The target is a secreted protein, possibly a single domain of it.

Target sequence: MKTHLAAAVGSAALTAGALLGAPAAGAQTAAYPTTPFDVTYGASYVRGTLTWYNRSVGVDATLRAVGCRRAWFGAYGASGNQLGAVSTSPKCDTTYKFKVPIPADAPGGAAYVIVCLDDGNANPLKCGRYNRP

Starting nanobody, numbered sequentially along the chain: QVQLVESGGGLVQAGDSLRLSCAASGRTIDTYILGWFRQAPGKERERVASIFWPMGKIDYADSVKGRFTISRDNAKRTLYLQMNTLKPEDTAVYYCAAMEGDTPLYWGQGTQVTVSS

Computed backbone of the complex, before any changes:
Amino acid sequence: MKTHLAAAVGSAALTAGALLGAPAAGAQTAAYPTTPFDVTYGASYVRGTLTWYNRSVGVDATLRAVGCRRAWFGAYGASGNQLGAVSTSPKCDTTYKFKVPIPADAPGGAAYVIVCLDDGNANPLKCGRYNRP
Amino acid sequence: QVQLVESGGGLVQAGDSLRLSCAASGRTIDTYILGWFRQAPGKERERVASIFWPMGKIDYADSVKGRFTISRDNAKRTLYLQMNTLKPEDTAVYYCAAMEGDTPLYWGQGTQVTVSS
């Protein structure tokens, strides 16, 4: 099972060193849409915000693990092809705040993201689908 | 609203193959763990196969490993069970289920599979 955590290097390559022309600063940071998400299973949850970049999806979220849980994220093209995936390591009986990019390096980026709350053995307990706005 | 509709059951001879389909309403295929269960006469319903999409983890009951294959088609919103090398003991009503964790929450109406010797 492959797992990626935000604690390593948090920068998404596709957030993209946006070079602004003179003097039109700042407008591009307001252009990326966001989607709130909440996947809850009993007292455990993963909640946060997806930010829809051109070639990635930024995740800013909190995992509440009652028992052992991990958060898993997959980005998909419109045809249902997986573009990339990332997860936390398992966390047990704790609250864990994190930021990670989901790779989505295809023209048009991700059409949707699946968020899953898994048990400590990477078996999904509950999932949700979130479409690009 | 979750709706699951099985099809593809029938009467076949031992050794034959059969493919079951489960049409899933709306976002069911995207938001639930999906599985096939079966119930033989006088027995409790048992899990046959499940798919932990989107991570692609698939689990089979020991009695069907190597003979049955679960799969899904997202575009058609359909779950499949390919059943090869069928045996009389595979005779049962087969049900599609949508689950949270390992707990079935929603069931289809079932499709009969009968395997004669």

All structures and outcomes here come from computational prediction, and none has been confirmed by experiment.

## Variant 1: Phe52→Tyr

The binder's Phe52, in CDR2, lay against target Pro124. With tyrosine there, predicted binding was weaker, and the starting design remained the incumbent. The variant could not be placed reliably on the target, perhaps because the added hydroxyl suited this nonpolar contact poorly.

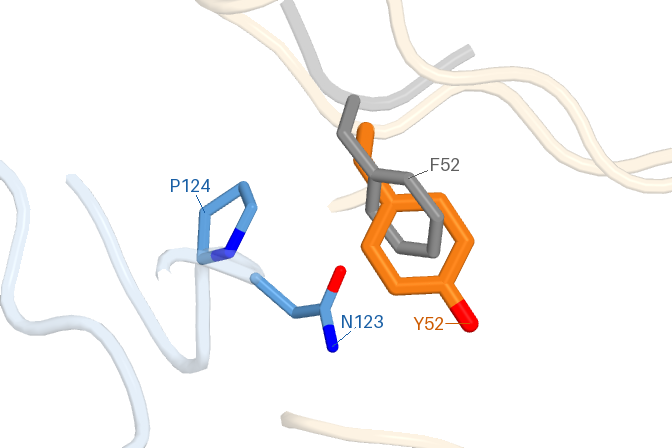
Phe52→Tyr near target Asn123 and Pro124, with the old side chain gray, the new one orange and target residues blue. These views use one predicted model apiece and draw its polar contacts as dashes; the text follows the consensus of the predictions, so the two can differ.

## Variant 2: Ile33→Phe, Pro54→Ala, Met55→Pro

In CDR1, Ile33 touched target Pro124 and Leu125. In CDR2, Pro54 touched target Trp72 and Ile114, and Met55 met target Trp72, Asp118 and Pro124. Computed binding went down sharply, and the changes were dropped. No dependable binding mode emerged. Reshaping so much nonpolar surface may have spoiled the fit, but no single change could be blamed.

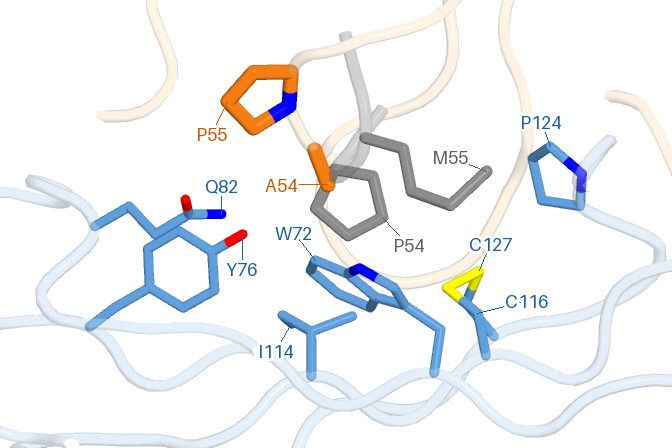
Pro54→Ala and Met55→Pro laid onto the incumbent's pose, near target Trp72, Ile114 and Pro124.

## Variant 3: Pro54→Gly

Glycine removed the binder ring that rested on target Trp72 and Ile114. The variant underperformed in silico and was set aside. Its position on the target was uncertain. Glycine probably gave up both nonpolar contact and the stiffness that proline lends a loop.

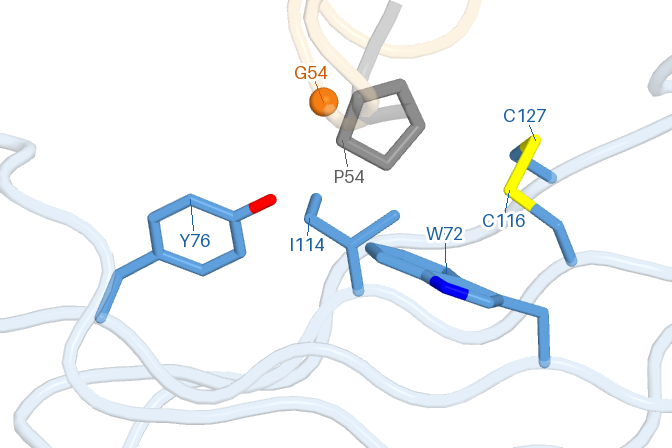
Pro54→Gly near target Trp72, Tyr76 and Ile114.

## Variant 4: Gly56→Gln

Gly56, in CDR2, had no consistent contact with the target. Glutamine was predicted to be beneficial, and this variant became the incumbent. Gln56 found no lasting partner either. Next to it, Lys57 gained contact with target Pro124 and lost its hydrogen bond to target Asn123, while binder Arg27 no longer sat near the like charge of target Arg129. The benefit may have come indirectly, through the shape of the loop.

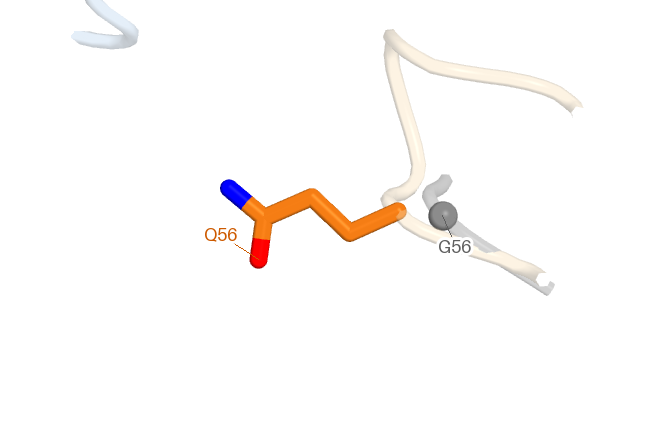
Gly56→Gln, with no target residue close enough to be drawn.

## Variant 5: Asp30→Glu

Asp30, in CDR1, formed a salt bridge with target Arg129. Computed binding went up with glutamate, and the change was kept. Glu30 held the salt bridge and also lay against target Ile114 and Arg129, and binder Lys57 regained its hydrogen bond to target Asn123. The extra methylene likely added packing while preserving the charge pair.

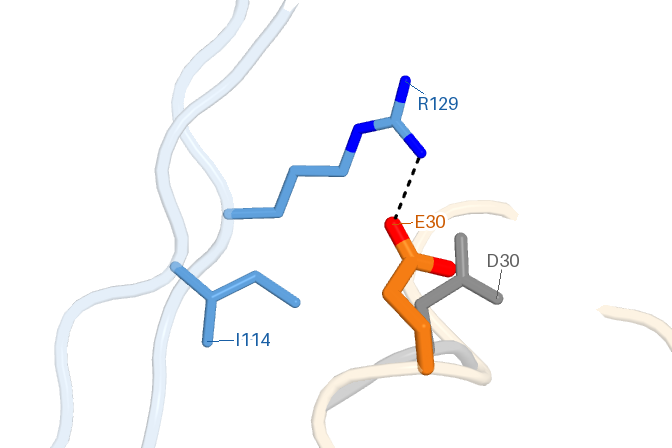
Asp30→Glu beside target Ile114 and Arg129.

## Variant 6: Met99→Arg

Met99, in CDR3, did not steadily touch the target. The predicted effect of arginine was positive, so the change was carried forward. Arg99 made no persistent contact either, leaving the gain unexplained.

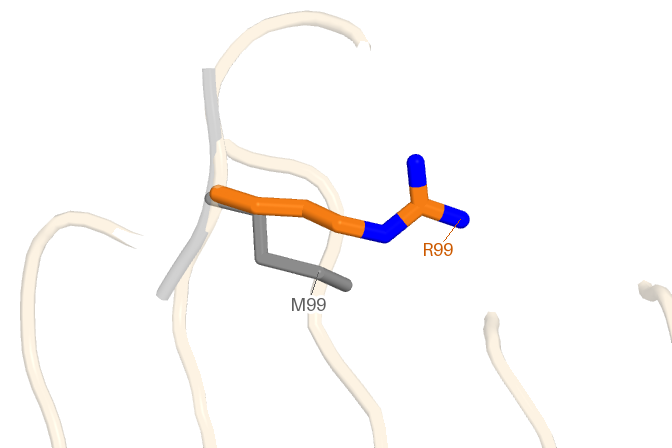
Met99→Arg, with no target residue near enough to show.

## Variant 7: Glu30→Tyr, Phe52→Ser, Glu100→Phe

The binder's Glu30 paired with target Arg129, its Phe52 touched target Cys116, Pro124 and Cys127, and its CDR3 Glu100 lay against target Lys126. Predicted binding was far weaker, and the incumbent stayed. No reliable complex was modelled. Removing acids near basic target residues and losing an aromatic ring could each have contributed.

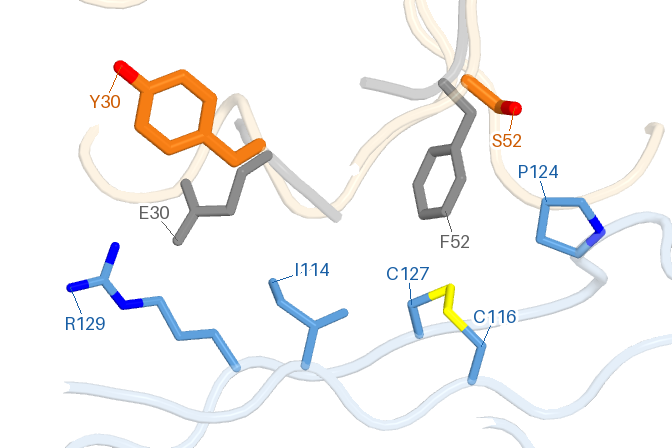
Glu30→Tyr and Phe52→Ser laid onto the incumbent's pose, near target Cys116, Pro124, Cys127 and Arg129.

## Variant 8: Trp53→Phe

Trp53, in CDR2, rested on target Tyr76. Phenylalanine was predicted to be neutral, and the incumbent kept its tryptophan. Phe53 only grazed target Gly80. A smaller aromatic ring seemed adequate, although the contacts did not show why.

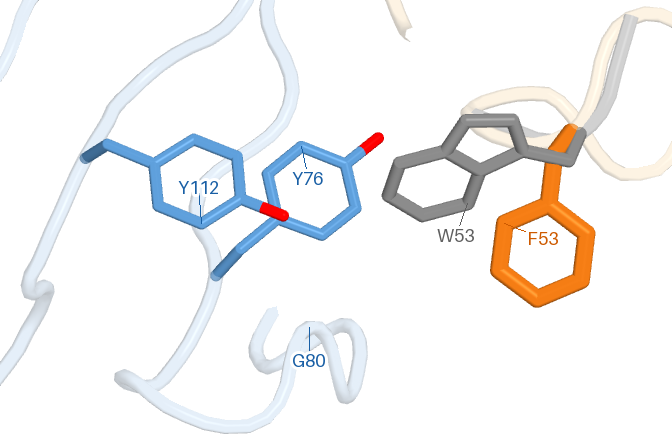
Trp53→Phe near target Tyr76, Gly80 and Tyr112.

## Variant 9: Ile33→Leu, Phe52→Tyr, Pro54→Phe

Binder Ile33 and Phe52 both touched target Pro124, with Phe52 also reaching target Cys116 and Cys127. Binder Pro54 sat on target Trp72 and Ile114, its backbone hydrogen-bonded to target Tyr76 and Gln82. The variant underperformed badly in silico and was discarded. It had no well-defined placement. Tyr52 had already been unfavorable alone, and a bulky ring at 54 may have added crowding.

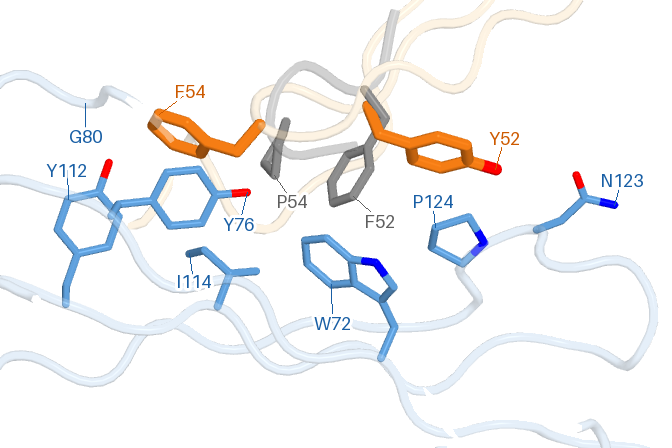
Pro54→Phe and Phe52→Tyr near target Trp72, Tyr76, Ile114 and Pro124.

## Variant 10: Tyr32→Phe, Leu34→Met, Leu105→Phe

Tyr32 and Leu34 in CDR1 and Leu105 in CDR3 all lacked stable target contacts. Predicted binding was stronger, and all three changes entered the incumbent. The new side chains had no regular partners either, but other contacts shifted. Binder Asp102 gained a hydrogen bond to target Tyr41, and binder Lys57 gained one to the backbone of target Ala122. Binder Thr31 traded target Gly128 and Arg129 for Ile114, while binder Glu30 stopped packing against Arg129 but kept the salt bridge. The loops may have settled differently, though the credit could not be assigned to any one change.

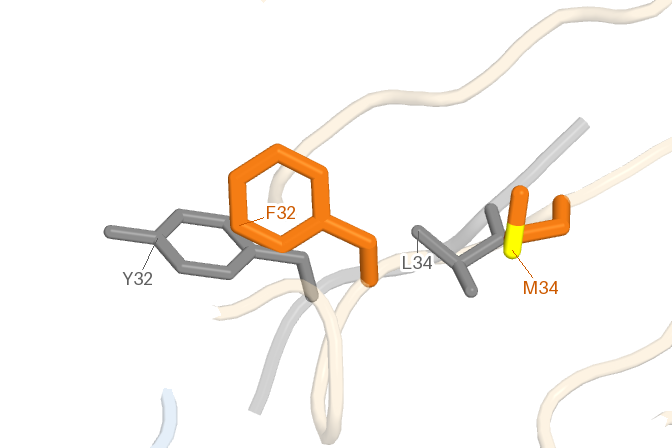
Tyr32→Phe and Leu34→Met, with no target residue close enough to be drawn.

## Variant 11: Pro54→Ile

The binder's Pro54 still met target Trp72 and Ile114, with backbone hydrogen bonds to target Tyr76 and Gln82. Isoleucine was predicted to be strongly deleterious and was not kept. The modelled complex was unreliable. Nonpolar character alone was apparently not enough, and proline's compact shape or backbone restraint probably mattered.

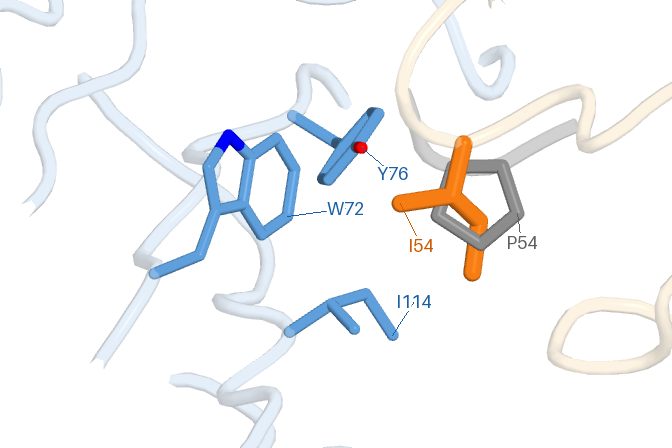
Pro54→Ile near target Trp72, Tyr76 and Ile114.

## Variant 12: Glu30→Tyr, Trp53→Tyr, Glu100→Trp

Binder Glu30 touched target Ile114 and paired with Arg129, binder Trp53 lay on target Tyr76 and Gly80, and binder Glu100 met target Lys126. Computed binding went down steeply, leaving the incumbent in place. No trustworthy arrangement was found. As in variant 7, aromatics had replaced both acids, so lost charge complementarity was a plausible cause, though it was not isolated.

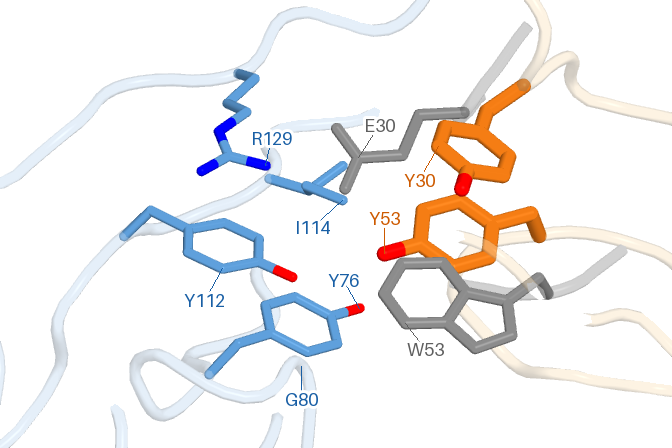
Trp53→Tyr and Glu30→Tyr laid onto the incumbent's pose, near target Tyr76, Gly80, Ile114 and Arg129.

## Variant 13: Pro54→Leu

Leucine replaced the binder proline that fitted against target Trp72 and Ile114 and bonded through its backbone to target Tyr76 and Gln82. The predicted effect was strongly negative, and proline stayed. The variant had no clear binding mode. Since glycine and isoleucine had also fared worse, the position seemed to depend on proline's particular geometry.

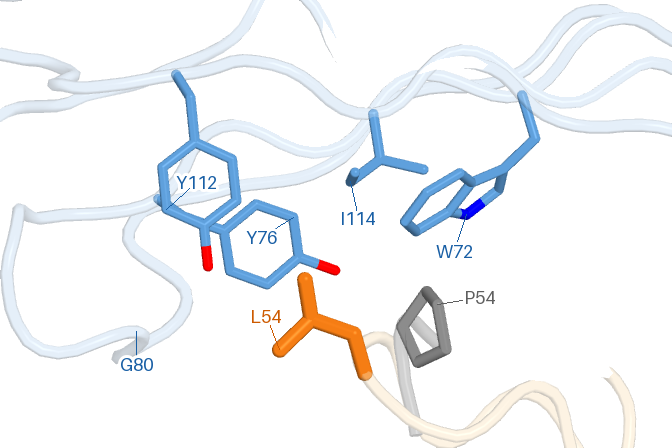
Pro54→Leu near target Trp72, Tyr76, Tyr112 and Ile114.

## Variant 14: Glu30→Phe

The binder's Glu30 lay against target Ile114 and formed the salt bridge with target Arg129. With phenylalanine, predicted binding was much weaker, and the change was rejected. New contacts could not be assigned with confidence. This single change pointed to the value of the charge pair, although the ring's bulk may also have hurt.

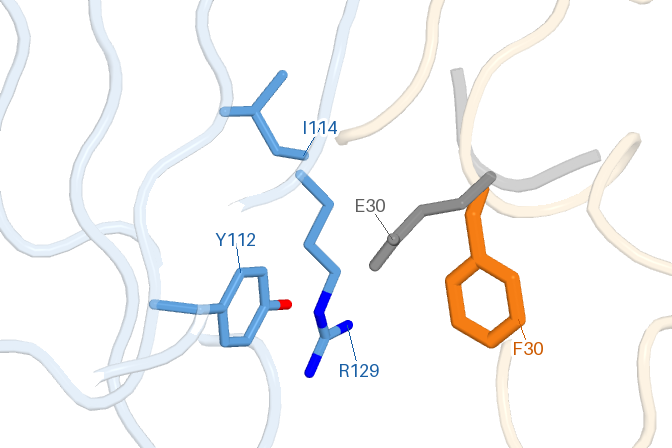
Glu30→Phe laid onto the incumbent's pose, near target Tyr112, Ile114 and Arg129.

## Variant 15: Asp102→Tyr

Asp102, in CDR3, touched target Tyr41 and hydrogen-bonded to it. The tyrosine variant underperformed the incumbent in silico and was dropped. Tyr102 instead formed hydrogen bonds to target Asp119 and Asn123 and rested on target Leu125. These new contacts apparently did not make up for leaving Tyr41.

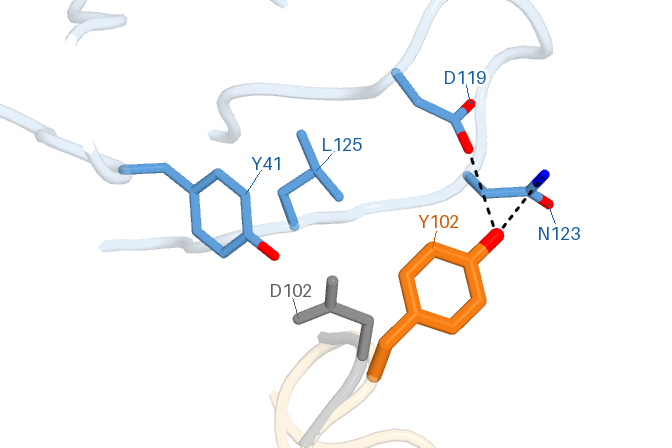
Asp102→Tyr near target Tyr41, Asp119, Asn123 and Leu125.

## Variant 16: Trp53→Ile

The binder's Trp53 lay across target Tyr76 and Gly80. Computed binding went down by a large margin with isoleucine, so tryptophan was retained. Ile53 had no lasting target contact. Binder Lys57 lost its hydrogen bond to the backbone of target Ala122, while binder Glu30 regained packing against target Arg129. Given that phenylalanine had been tolerated, a flat aromatic ring probably suited this position better than a branched aliphatic chain.

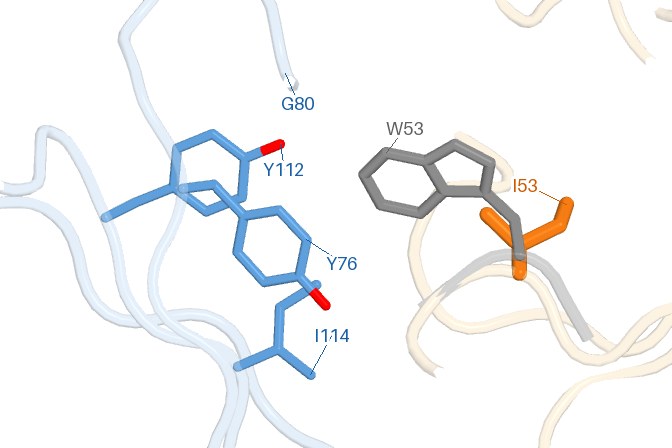
Trp53→Ile near target Tyr76, Gly80, Tyr112 and Ile114.

## Variant 17: Asp102→Val

Valine replaced the binder aspartate that touched and hydrogen-bonded to target Tyr41. The change was predicted to be deleterious, and the incumbent stood. Val102 still touched Tyr41 but made no hydrogen bond. Together with the tyrosine result, this suggested that the bond to Tyr41, or the negative charge itself, was what counted.

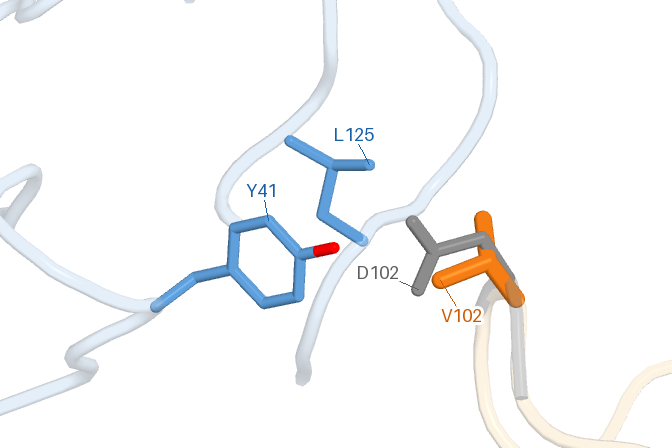
Asp102→Val near target Tyr41 and Leu125.

## The final design

The best design was variant 10, whose predicted binding was far stronger than that of the start and whose interface was modelled with confidence. It carried Asp30→Glu, Tyr32→Phe, Leu34→Met, Gly56→Gln, Met99→Arg and Leu105→Phe.

Final sequence: QVQLVESGGGLVQAGDSLRLSCAASGRTIETFIMGWFRQAPGKERERVASIFWPMQKIDYADSVKGRFTISRDNAKRTLYLQMNTLKPEDTAVYYCAAREGDTPFYWGQGTQVTVSS

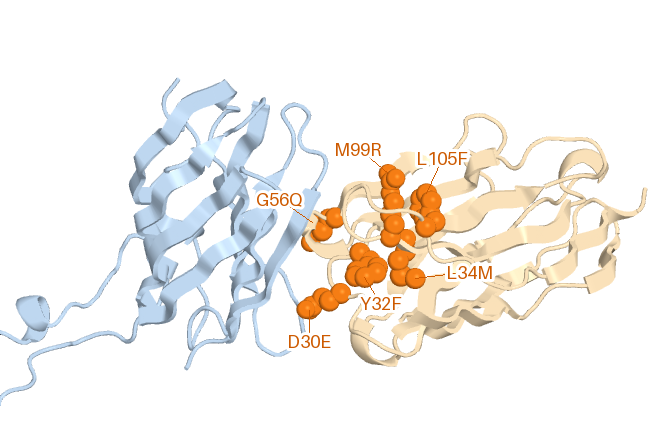
The whole final complex, with the target pale blue, the binder pale orange and side chains that differ from the start as orange spheres.

## What this target wants from a binder

The predictions favored a nonpolar CDR2 of a specific shape. Binder position 54 called for proline, set against target Trp72 and Ile114 with backbone hydrogen bonds to target Tyr76 and Gln82. Position 52 preferred phenylalanine to tyrosine beside target Pro124, and position 53 did best with an aromatic ring, either tryptophan or phenylalanine. Binder Thr31, Ile33 and Met55 added packing, and Lys57 hydrogen-bonded to target Ala122 and Asn123, but none of these binder residues was changed alone.

Around that core, the predictions favored acidic side chains: glutamate at 30 to pair with target Arg129, and aspartate at 102 to bond with target Tyr41. Binder Glu100, beside target Lys126, may also matter, although it was only replaced in combinations.

The changes to avoid, by these predictions, were replacing Pro54, adding a hydroxyl at 52, putting isoleucine at 53, and trading the acids for aromatic or nonpolar residues. Apart from lengthening the acid at 30, the computed gains came from positions without steady target contact: 56, 99, and the group of 32, 34 and 105. The predictions therefore favored keeping the chemistry of the contact residues and varying the loop positions around them.